# Tuning a minibinder against a bacterial CinA family protein

A serine in a short helix, just past a proline–glycine turn, is the landmark of this site on a bacterial CinA family protein. Beside it runs a longer helix, and the 93-residue minibinder laid three strands and their adjoining loops across both.

Target sequence: MKSLAPLAEQVAGRLIARQETIAIAESSTGGLIAAALLAVPGASAYFLGGAVVYTKTSRAALLGIGDAEMKGLRPSTEAYALLGARTIRDKMNATWGLGETGATGPTGNRYGDAAGHTCIAVVGPIERAITLETGSPDRAGNMEAFAKRALELLVEALT

Starting binder: GKDTYVARVIPDEDGTVSLTYFVFPADGSDIIPVFLQYQPSDDFDKVVKKMNKKIKAKGIKVRVVPILVKDKDGNIVNSVDIIDLNDGSVIKQ

The two are predicted to dock like this:
């Protein structure tokens, strides 16, 4: 958590200065991105909410993304990260949405992605999606690395 | 270029209040944050004094000053402005 604080502070300062808001849809990061942003004092100015959308159950219940919405998509892709980012932004009426979807390990996922794979997207005044490959099977370490990369992407989008 | 400064008084959902302060360095280096959390019942002049002590400890040449403003509902609430101690300019928030 402390390793994320400098980046979260950079994101927070930019959002506060811009008077913009953000909503977060995470999967394999387990809530670390939302937690980092919420841990900055004054987060009420920008943080509208977050969801941990890890299972088929949660994406249907929390985001309204069922089988019909998943037609032609799969988790752990940039396209799905963009869908998650857009969906949480629209549900919260936020300026920005962030989506994360990946495979922390120790094994890869059933889609053929290696452990240490994640896709992260931001949607707002600009849209951007990226893929990160850590090359590591370390599940907890990957969660932190993925969250760090998501905060870096937000700083980039806000600069 | 010139550094820019943002200060905000932000009530949090748990009933605490955050006085937040950020420097955006002109050279593009990382934002420099200063935070202070307080209770609504605290003496705001003392809160601002604590903030200025924290800012000075970081070598930042500004002074945060307490002001009163009207919010959207017409209520008089505490806020802040910034004096840039390098040139004496007032930075309205």
């Amino acid at each position: 958590m402390k390793s994320l604080a400098p980046l979260a502070e950079q994101v927070a300062g930019r959002l506060i200065a811009r008077q913009e808001t953000i909503a977060i849809a995470e999967s394999s990061t387990g809530g670390l991105i939302a937690a980092a942003l919420l841990a900055v004092p004054g987060a009420s100015a920008y943080f509208l909410g977050g969801a941990v959308v890890y299972t088929k159950t949660s994406r249907a219940a929390l985001l309204g993304i069922g089988d019909a919405e998943m037609k032609g998509l799969r988790p752990s892709t940039e396209a799905y990260a963009l869908l998650g980012a857009r969906t949480i932004r629209d549900k919260m009426n936020a300026t920005w949405g962030l989506g994360e979807t990946g495979a922390t390990g120790p094994t890869g996922n059933r889609y053929g992605d290696a452990a240490g794979h994640t896709c992260i997207a931001v949607v707002g005044p600009i849209e951007r999606a990226i893929t990160l490959e850590t090359g590591s099977p370390d599940r907890a370490g990957n969660m932190e690395a993925f969250a760090k990369r998501a905060l870096e992407l937000l700083v980039e989008a806000l600069t | 270029g010139k550094d820019t400064y943002v200060a905000r008084v932000i009530p949090d959902e748990d009933g605490t209040v955050s006085l937040t302060y950020f420097v955006f360095p002109a050279d593009g280096s990382d934002i420099i944050p200063v935070f202070l959390q307080y209770q609504p019942s605290d003496d705001f002049d003392k809160v601002v004094k604590k903030m200025n002590k924290k800012i000075k400890a970081k070598g930042i040449k500004v002074r945060v000053v307490p002001i009163l403003v009207k919010d959207k509902d017409g209520n008089i609430v505490n806020s802040v402005d910034i004096i840039d101690l390098n040139d004496g300019s007032v930075i309205k928030q």

All structures and changes in binding here were computed, not measured. A script made each design from the best one so far, which I call the reference. Replacements always refer to the binder.

## 1. Phe24→Ile + Leu68→Lys

Phe24, on strand 2, lay against target Gly13, Arg14 and Ala17, while Leu68, on strand 4, had no lasting target contact. The prediction placed this design below the reference. Ile24 reached only Arg14, and Lys68 stayed off the interface. A branched side chain probably covered the helix less well than a flat ring, although the two replacements were not separated.

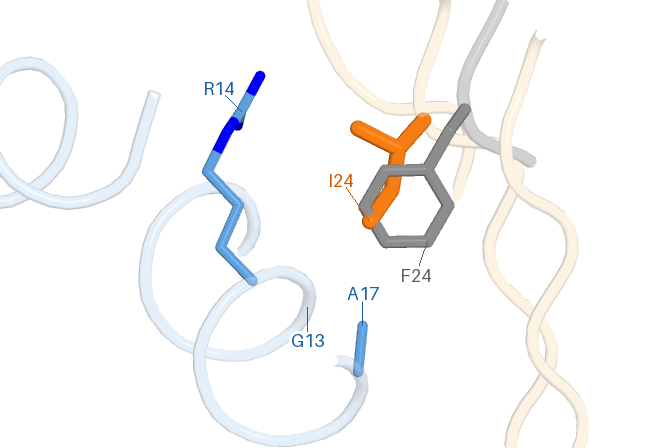
Phe24→Ile beside target Gly13, Arg14 and Ala17, with the old side chain gray, the new one orange and target residues blue. These views use one predicted model apiece and draw its polar contacts as dashes; the discussion ignores those that don't recur across predictions.

## 2. Ile31→Thr

Loop residue Ile31 touched target Gln10, Gly13 and Arg14, and its backbone hydrogen-bonded to Gln10. With threonine, the binder was predicted to bind more loosely. Thr31 touched only Gln10 and lost the backbone bond, though binder Asp30 gained a hydrogen bond to that glutamine. The new bond apparently could not make up for isoleucine's larger nonpolar surface.

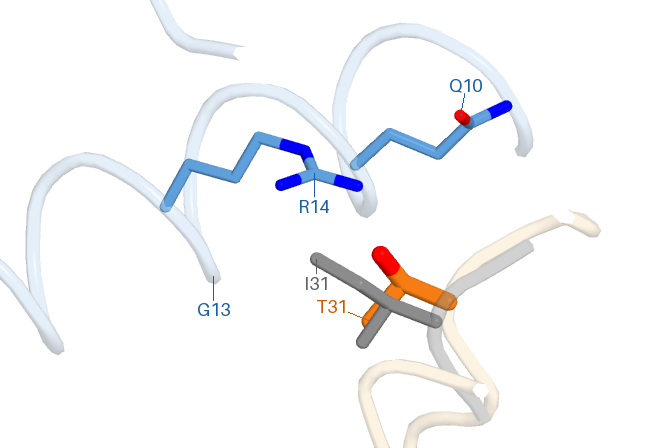
Ile31→Thr with target Gln10, Gly13 and Arg14.

## 3. Glu13→Phe + Tyr21→Leu

Glu13, in a loop, hydrogen-bonded through its backbone to target Ser44; Tyr21, on strand 2, made no consistent contact. Compared with the reference, this design showed a gain in predicted affinity, and both replacements were carried forward. Phe13 kept the bond and also rested against Ser44, while binder Phe24 lost touch with target Gly13. Leu21 remained off the interface, so the gain could reflect either the added packing or an effect within the binder.

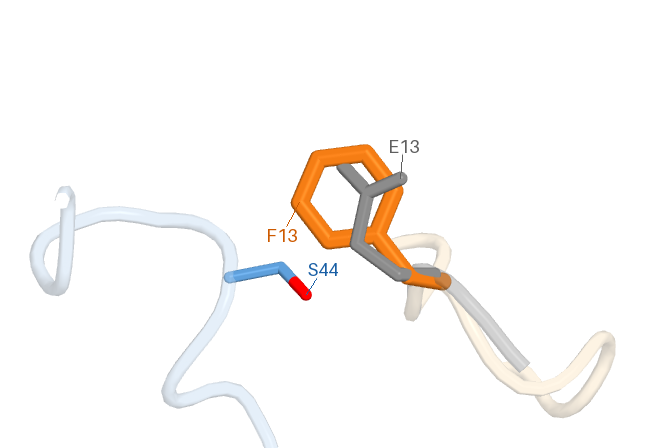
Glu13→Phe with target Ser44.

## 4. Val6→Trp + Asp30→Asn

Val6, on strand 1, touched target Ala17, and loop residue Asp30 touched target Gln10. Modelling put the pair far below the reference. Trp6 reached target Ile16 as well as Ala17, and Asn30 stayed on Gln10. Despite some new contacts elsewhere, binder Ile10 lost Ile16 and binder Phe24 lost Ala17, suggesting that the bulky indole displaced its neighbours.

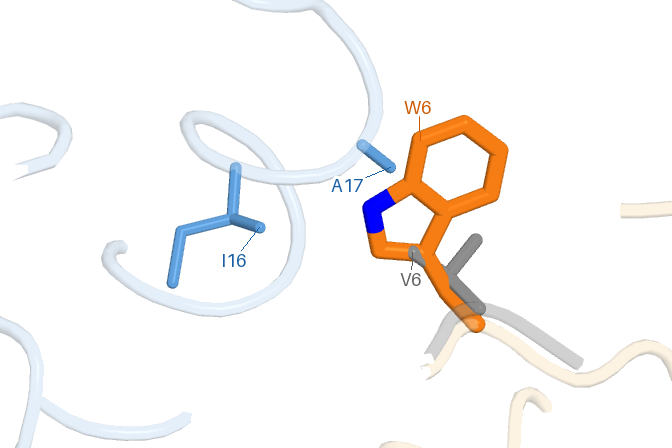
Val6→Trp with target Ile16 and Ala17.

## 5. Pro11→Gly + Asp30→Thr

Pro11, on strand 1, only grazed target Ser44, and Asp30 sat against target Gln10. Binding was predicted to be looser. Both new residues kept those contacts, but binder Ile31 lost target Gly13. Exchanging rigid proline for flexible glycine may have loosened the strand, or threonine may have shifted the loop.

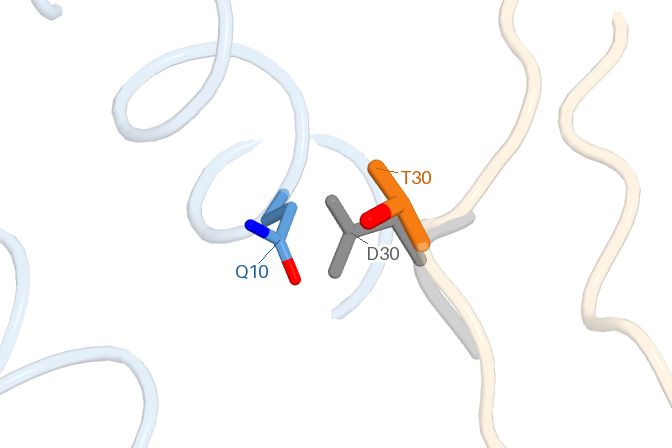
Asp30→Thr with target Gln10.

## 6. Arg8→Val + Asp30→Arg

Arg8, on strand 1, leaned on target Ile16, and Asp30 on target Gln10. Relative to the reference, computed affinity fell sharply. The binder could not be placed reliably, leaving no new contacts to interpret. Valine lacks arginine's reach, and position 30 reversed its charge; either could have mattered.

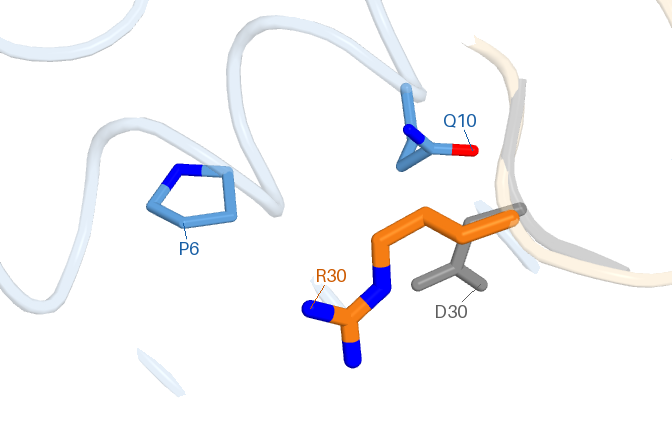
Asp30→Arg, overlaid on the earlier design's pose, with target Pro6 and Gln10.

## 7. Asp12→Glu

Asp12, on strand 1, hydrogen-bonded to target Ser44. The calculation ranked glutamate above the reference, and it was kept. Glu12 retained that bond, added hydrogen bonds to the backbone of target Gly42 and Ser44, and nestled against both residues. With the charge unchanged, the extra methylene probably supplied the reach needed to engage the turn.

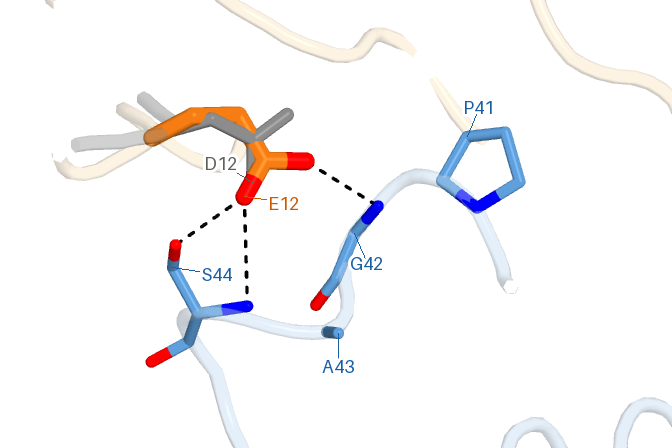
Asp12→Glu with target Pro41, Gly42, Ala43 and Ser44.

## 8. Phe24→Asn + Phe35→Arg

Phe24 now touched only target Ala17, while Phe35, on strand 3, covered target Glu9, Val40 and Pro41. This design was predicted to bind far more loosely, and no dependable arrangement of the complex emerged. Swapping both rings for polar side chains plausibly removed too much nonpolar surface, even with an acidic target residue near the new arginine.

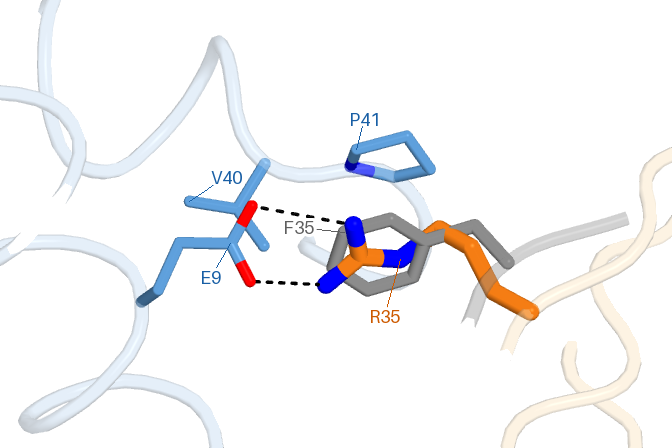
Phe35→Arg with target Glu9, Val40 and Pro41.

## 9. Ile10→Leu

Ile10, on strand 1, fitted among target Ile16, Gly42, Ser44 and Ala45, spanning both parts of the site. Against the reference, leucine brought a large loss of predicted affinity. Leu10 lost Ser44 but kept the rest, and binder Phe24 regained target Arg14. These small shifts hardly explain so large a drop. Since the two side chains are isomers, isoleucine's branching next to the backbone probably mattered, for fit or for strand stability.

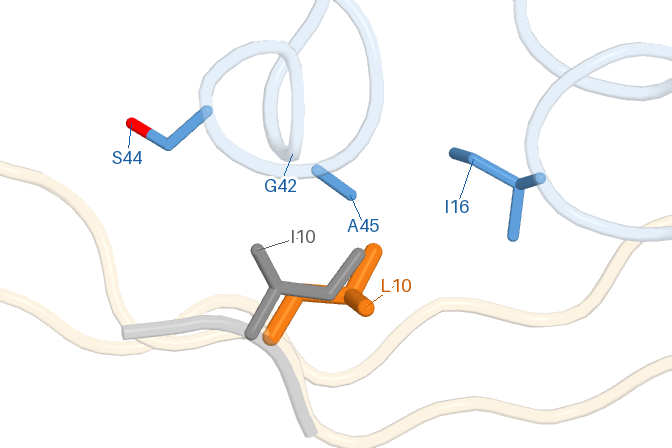
Ile10→Leu with target Ile16, Gly42, Ser44 and Ala45.

## 10. Pro33→Arg + Phe35→Tyr

On strand 3, Pro33 touched target Glu9, and Phe35 touched target Glu9, Val40 and Pro41. The prediction placed this pair far below the reference. Arg33 formed a salt bridge with Glu9 and reached Pro41, but Tyr35 held only Pro41, and binder Ser18 lost its hydrogen bond to the target Gly42 backbone. The salt bridge seemingly did not repay the disturbed packing around it.

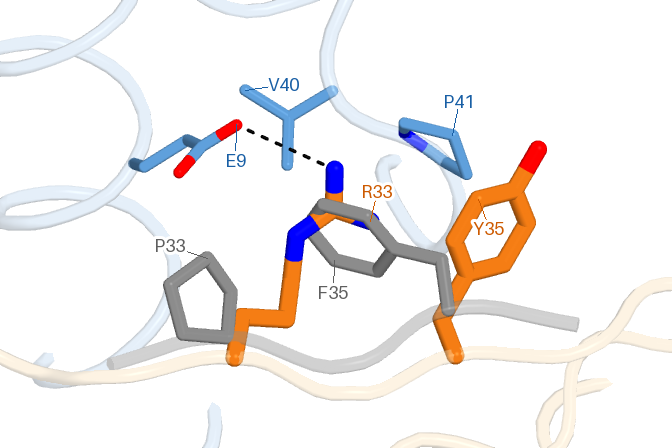
Pro33→Arg + Phe35→Tyr with target Glu9, Val40 and Pro41.

## 11. Tyr38→Phe

Tyr38, on strand 3, had no persistent contact with the target. The design was predicted to bind about as well as the reference, which stayed in place. Phe38 made no regular contact either, so the hydroxyl probably contributed little to binding.

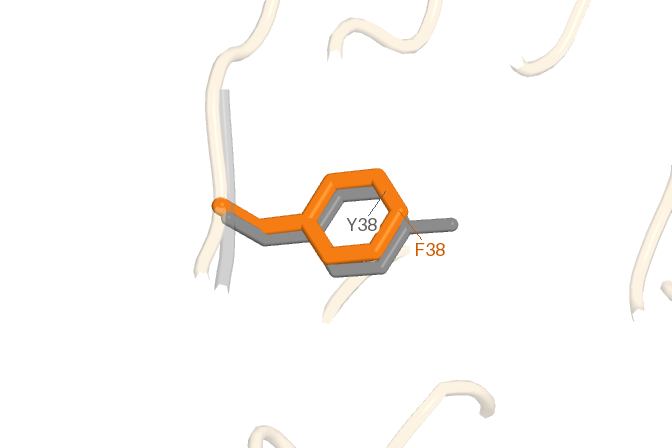
Tyr38→Phe, with no target residue near enough to draw.

## 12. Asp30→Leu + Gln37→Leu

Asp30 met target Gln10, and Gln37, on strand 3, met target Pro41. Compared with the reference, modelled affinity was essentially unchanged, and neither replacement was kept. Each leucine retained its predecessor's partner, while binder Ile31 lost target Gly13. Extra hydrophobicity at these positions appeared to buy nothing, although opposing effects could have cancelled.

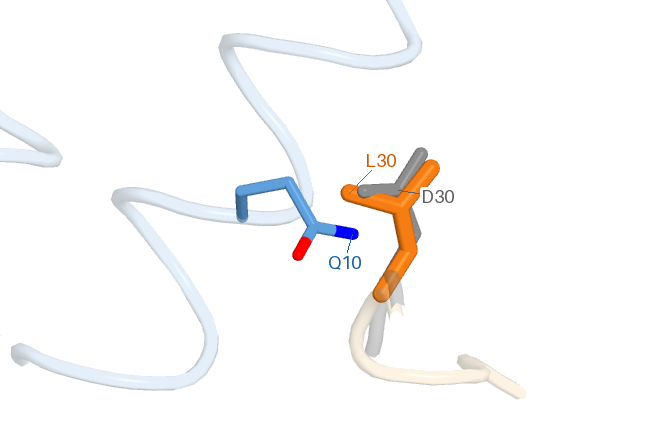
Asp30→Leu with target Gln10.

## 13. Ile10→Ala

Ile10 contacted target Ile16, Gly42, Ser44 and Ala45. Modelling put alanine far below the reference. Ala10 touched only Gly42, and binder Glu12 and Phe13 lost their hydrogen bonds to Ser44. Binder Val6, Arg8 and Pro11 picked up contacts, apparently without compensating. Taken with the leucine result, this suggested that the position needed both isoleucine's bulk and its shape.

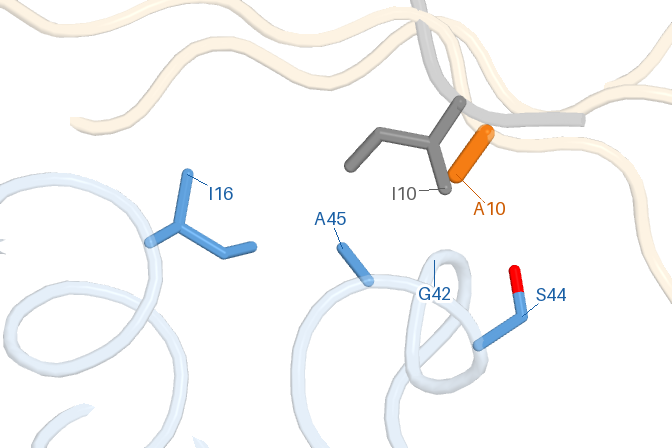
Ile10→Ala with target Ile16, Gly42, Ser44 and Ala45.

## 14. Ile31→Tyr + Phe35→Asp

Ile31 lay along target Gln10, Gly13 and Arg14, with a backbone bond to Gln10, and Phe35 covered target Glu9, Val40 and Pro41. Predicted binding was much weaker, and the modelled complex was too uncertain to read. Aspartate would put a negative charge near Glu9, and tyrosine might crowd the helix, but neither effect was isolated.

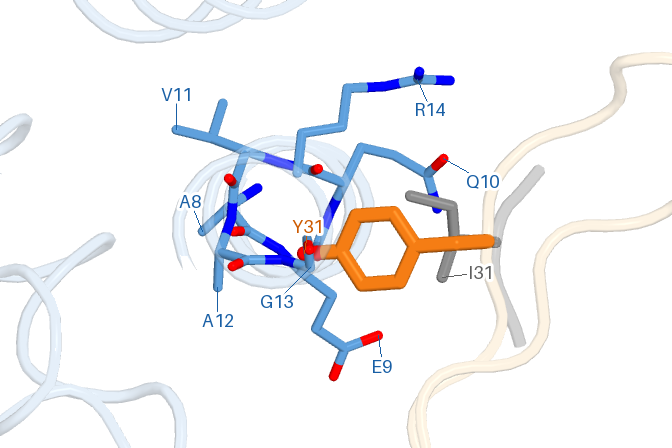
Ile31→Tyr, overlaid on the earlier design's pose, with target residues Ala8 through Arg14.

## 15. Glu12→Gln + Pro33→Ser

Glu12 touched and hydrogen-bonded to target Gly42 and Ser44, while Pro33 rested on target Glu9. Next to the reference, this design showed a large loss of computed affinity. Gln12 kept only the bond to the Gly42 backbone, Ser33 scarcely reached Glu9, and binder Ser18 lost its bond to Gly42. An amide may suit the turn less well than a carboxylate, though losing proline's rigidity could also have contributed.

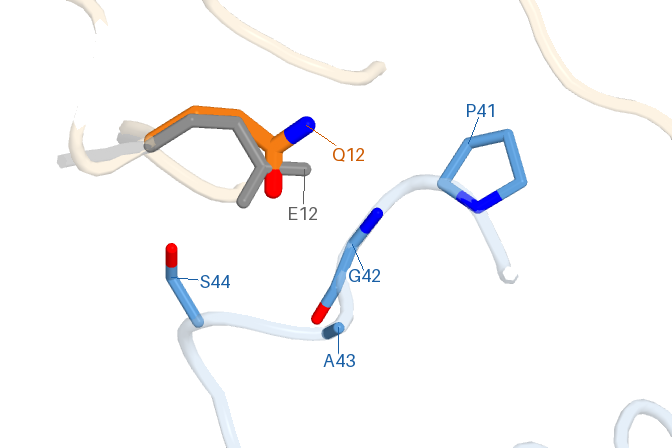
Glu12→Gln with target Pro41, Gly42, Ala43 and Ser44.

## 16. Arg8→Phe

Arg8 lay against target Ile16. The calculation placed phenylalanine far below the reference. Phe8 still touched Ile16, but binder Ile10 no longer did, and binder Pro33 lost target Glu9. A rigid ring may have competed for space that the flexible arginine chain could share.

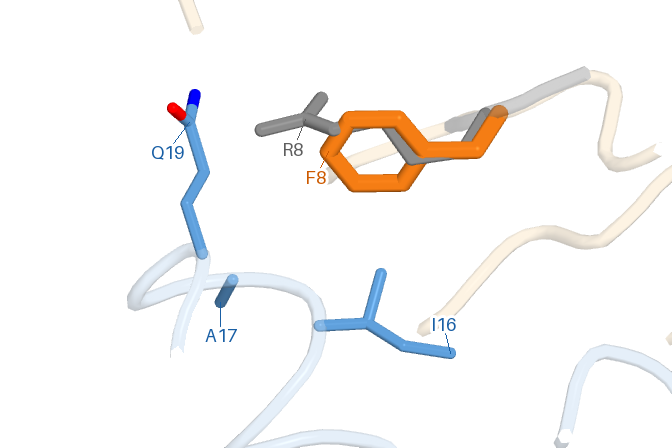
Arg8→Phe with target Ile16, Ala17 and Gln19.

## 17. Phe13→Arg + Thr20→Val

Phe13 touched target Ser44 and bonded to it through the backbone; Thr20, on strand 2, only brushed target Pro41 and Gly42. This design was predicted to bind more tightly, and both replacements were kept. Arg13 retained just the backbone bond, and Val20 remained in marginal contact, so the contacts do not explain the gain. Valine's preference for strands or arginine's tolerance of solvent might have helped.

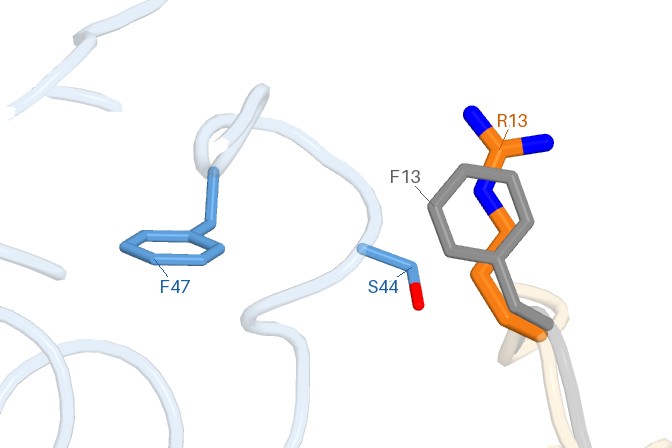
Phe13→Arg with target Ser44 and Phe47.

## The best design and what this target wants

Design 17 was the best overall, with a confidently modelled interface and far better predicted binding than the start. It carried Asp12→Glu + Glu13→Arg + Thr20→Val + Tyr21→Leu.

Final binder: GKDTYVARVIPERDGTVSLVLFVFPADGSDIIPVFLQYQPSDDFDKVVKKMNKKIKAKGIKVRVVPILVKDKDGNIVNSVDIIDLNDGSVIKQ

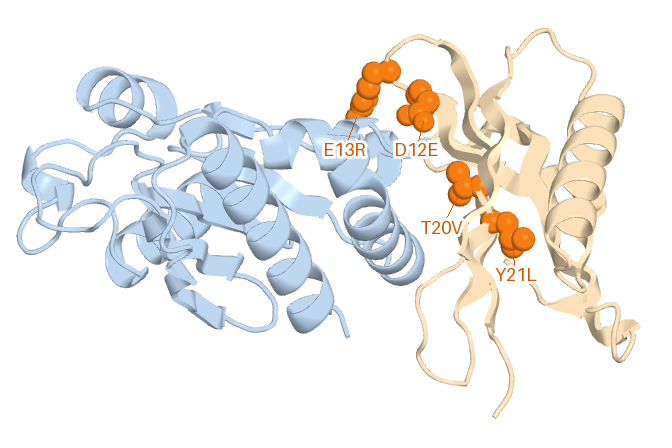
The final complex, with the target pale blue, the binder pale orange and side chains that differ from the start as orange spheres.

The predictions favored isoleucine at binder position 10, between target Ile16 and the turn leading into Ser44, and glutamate at binder position 12 to hydrogen-bond with that turn. Binder Ser18 added a bond to target Gly42. Binder position 13 bonded through its backbone and did so with very different side chains.

Along the target's longer helix and around its Pro41, the favored binder surface was mostly nonpolar: Val6, Phe22, Phe24, Ile31, Pro33 and Phe35, joined by the long, flexible Arg8. Single replacements supported Ile31 and Arg8. The evidence for Val6, Phe24, Pro33 and Phe35 came only from pairs, and Ser18 and Phe22 were never varied.

The predictions disfavored shrinking or reshaping binder Ile10, and designs that put large rings at positions 6 or 8 or polar side chains at 24, 31, 33 or 35. Added polar bonds were favored when the surrounding packing largely survived, as with Glu12, and disfavored when they came at its expense.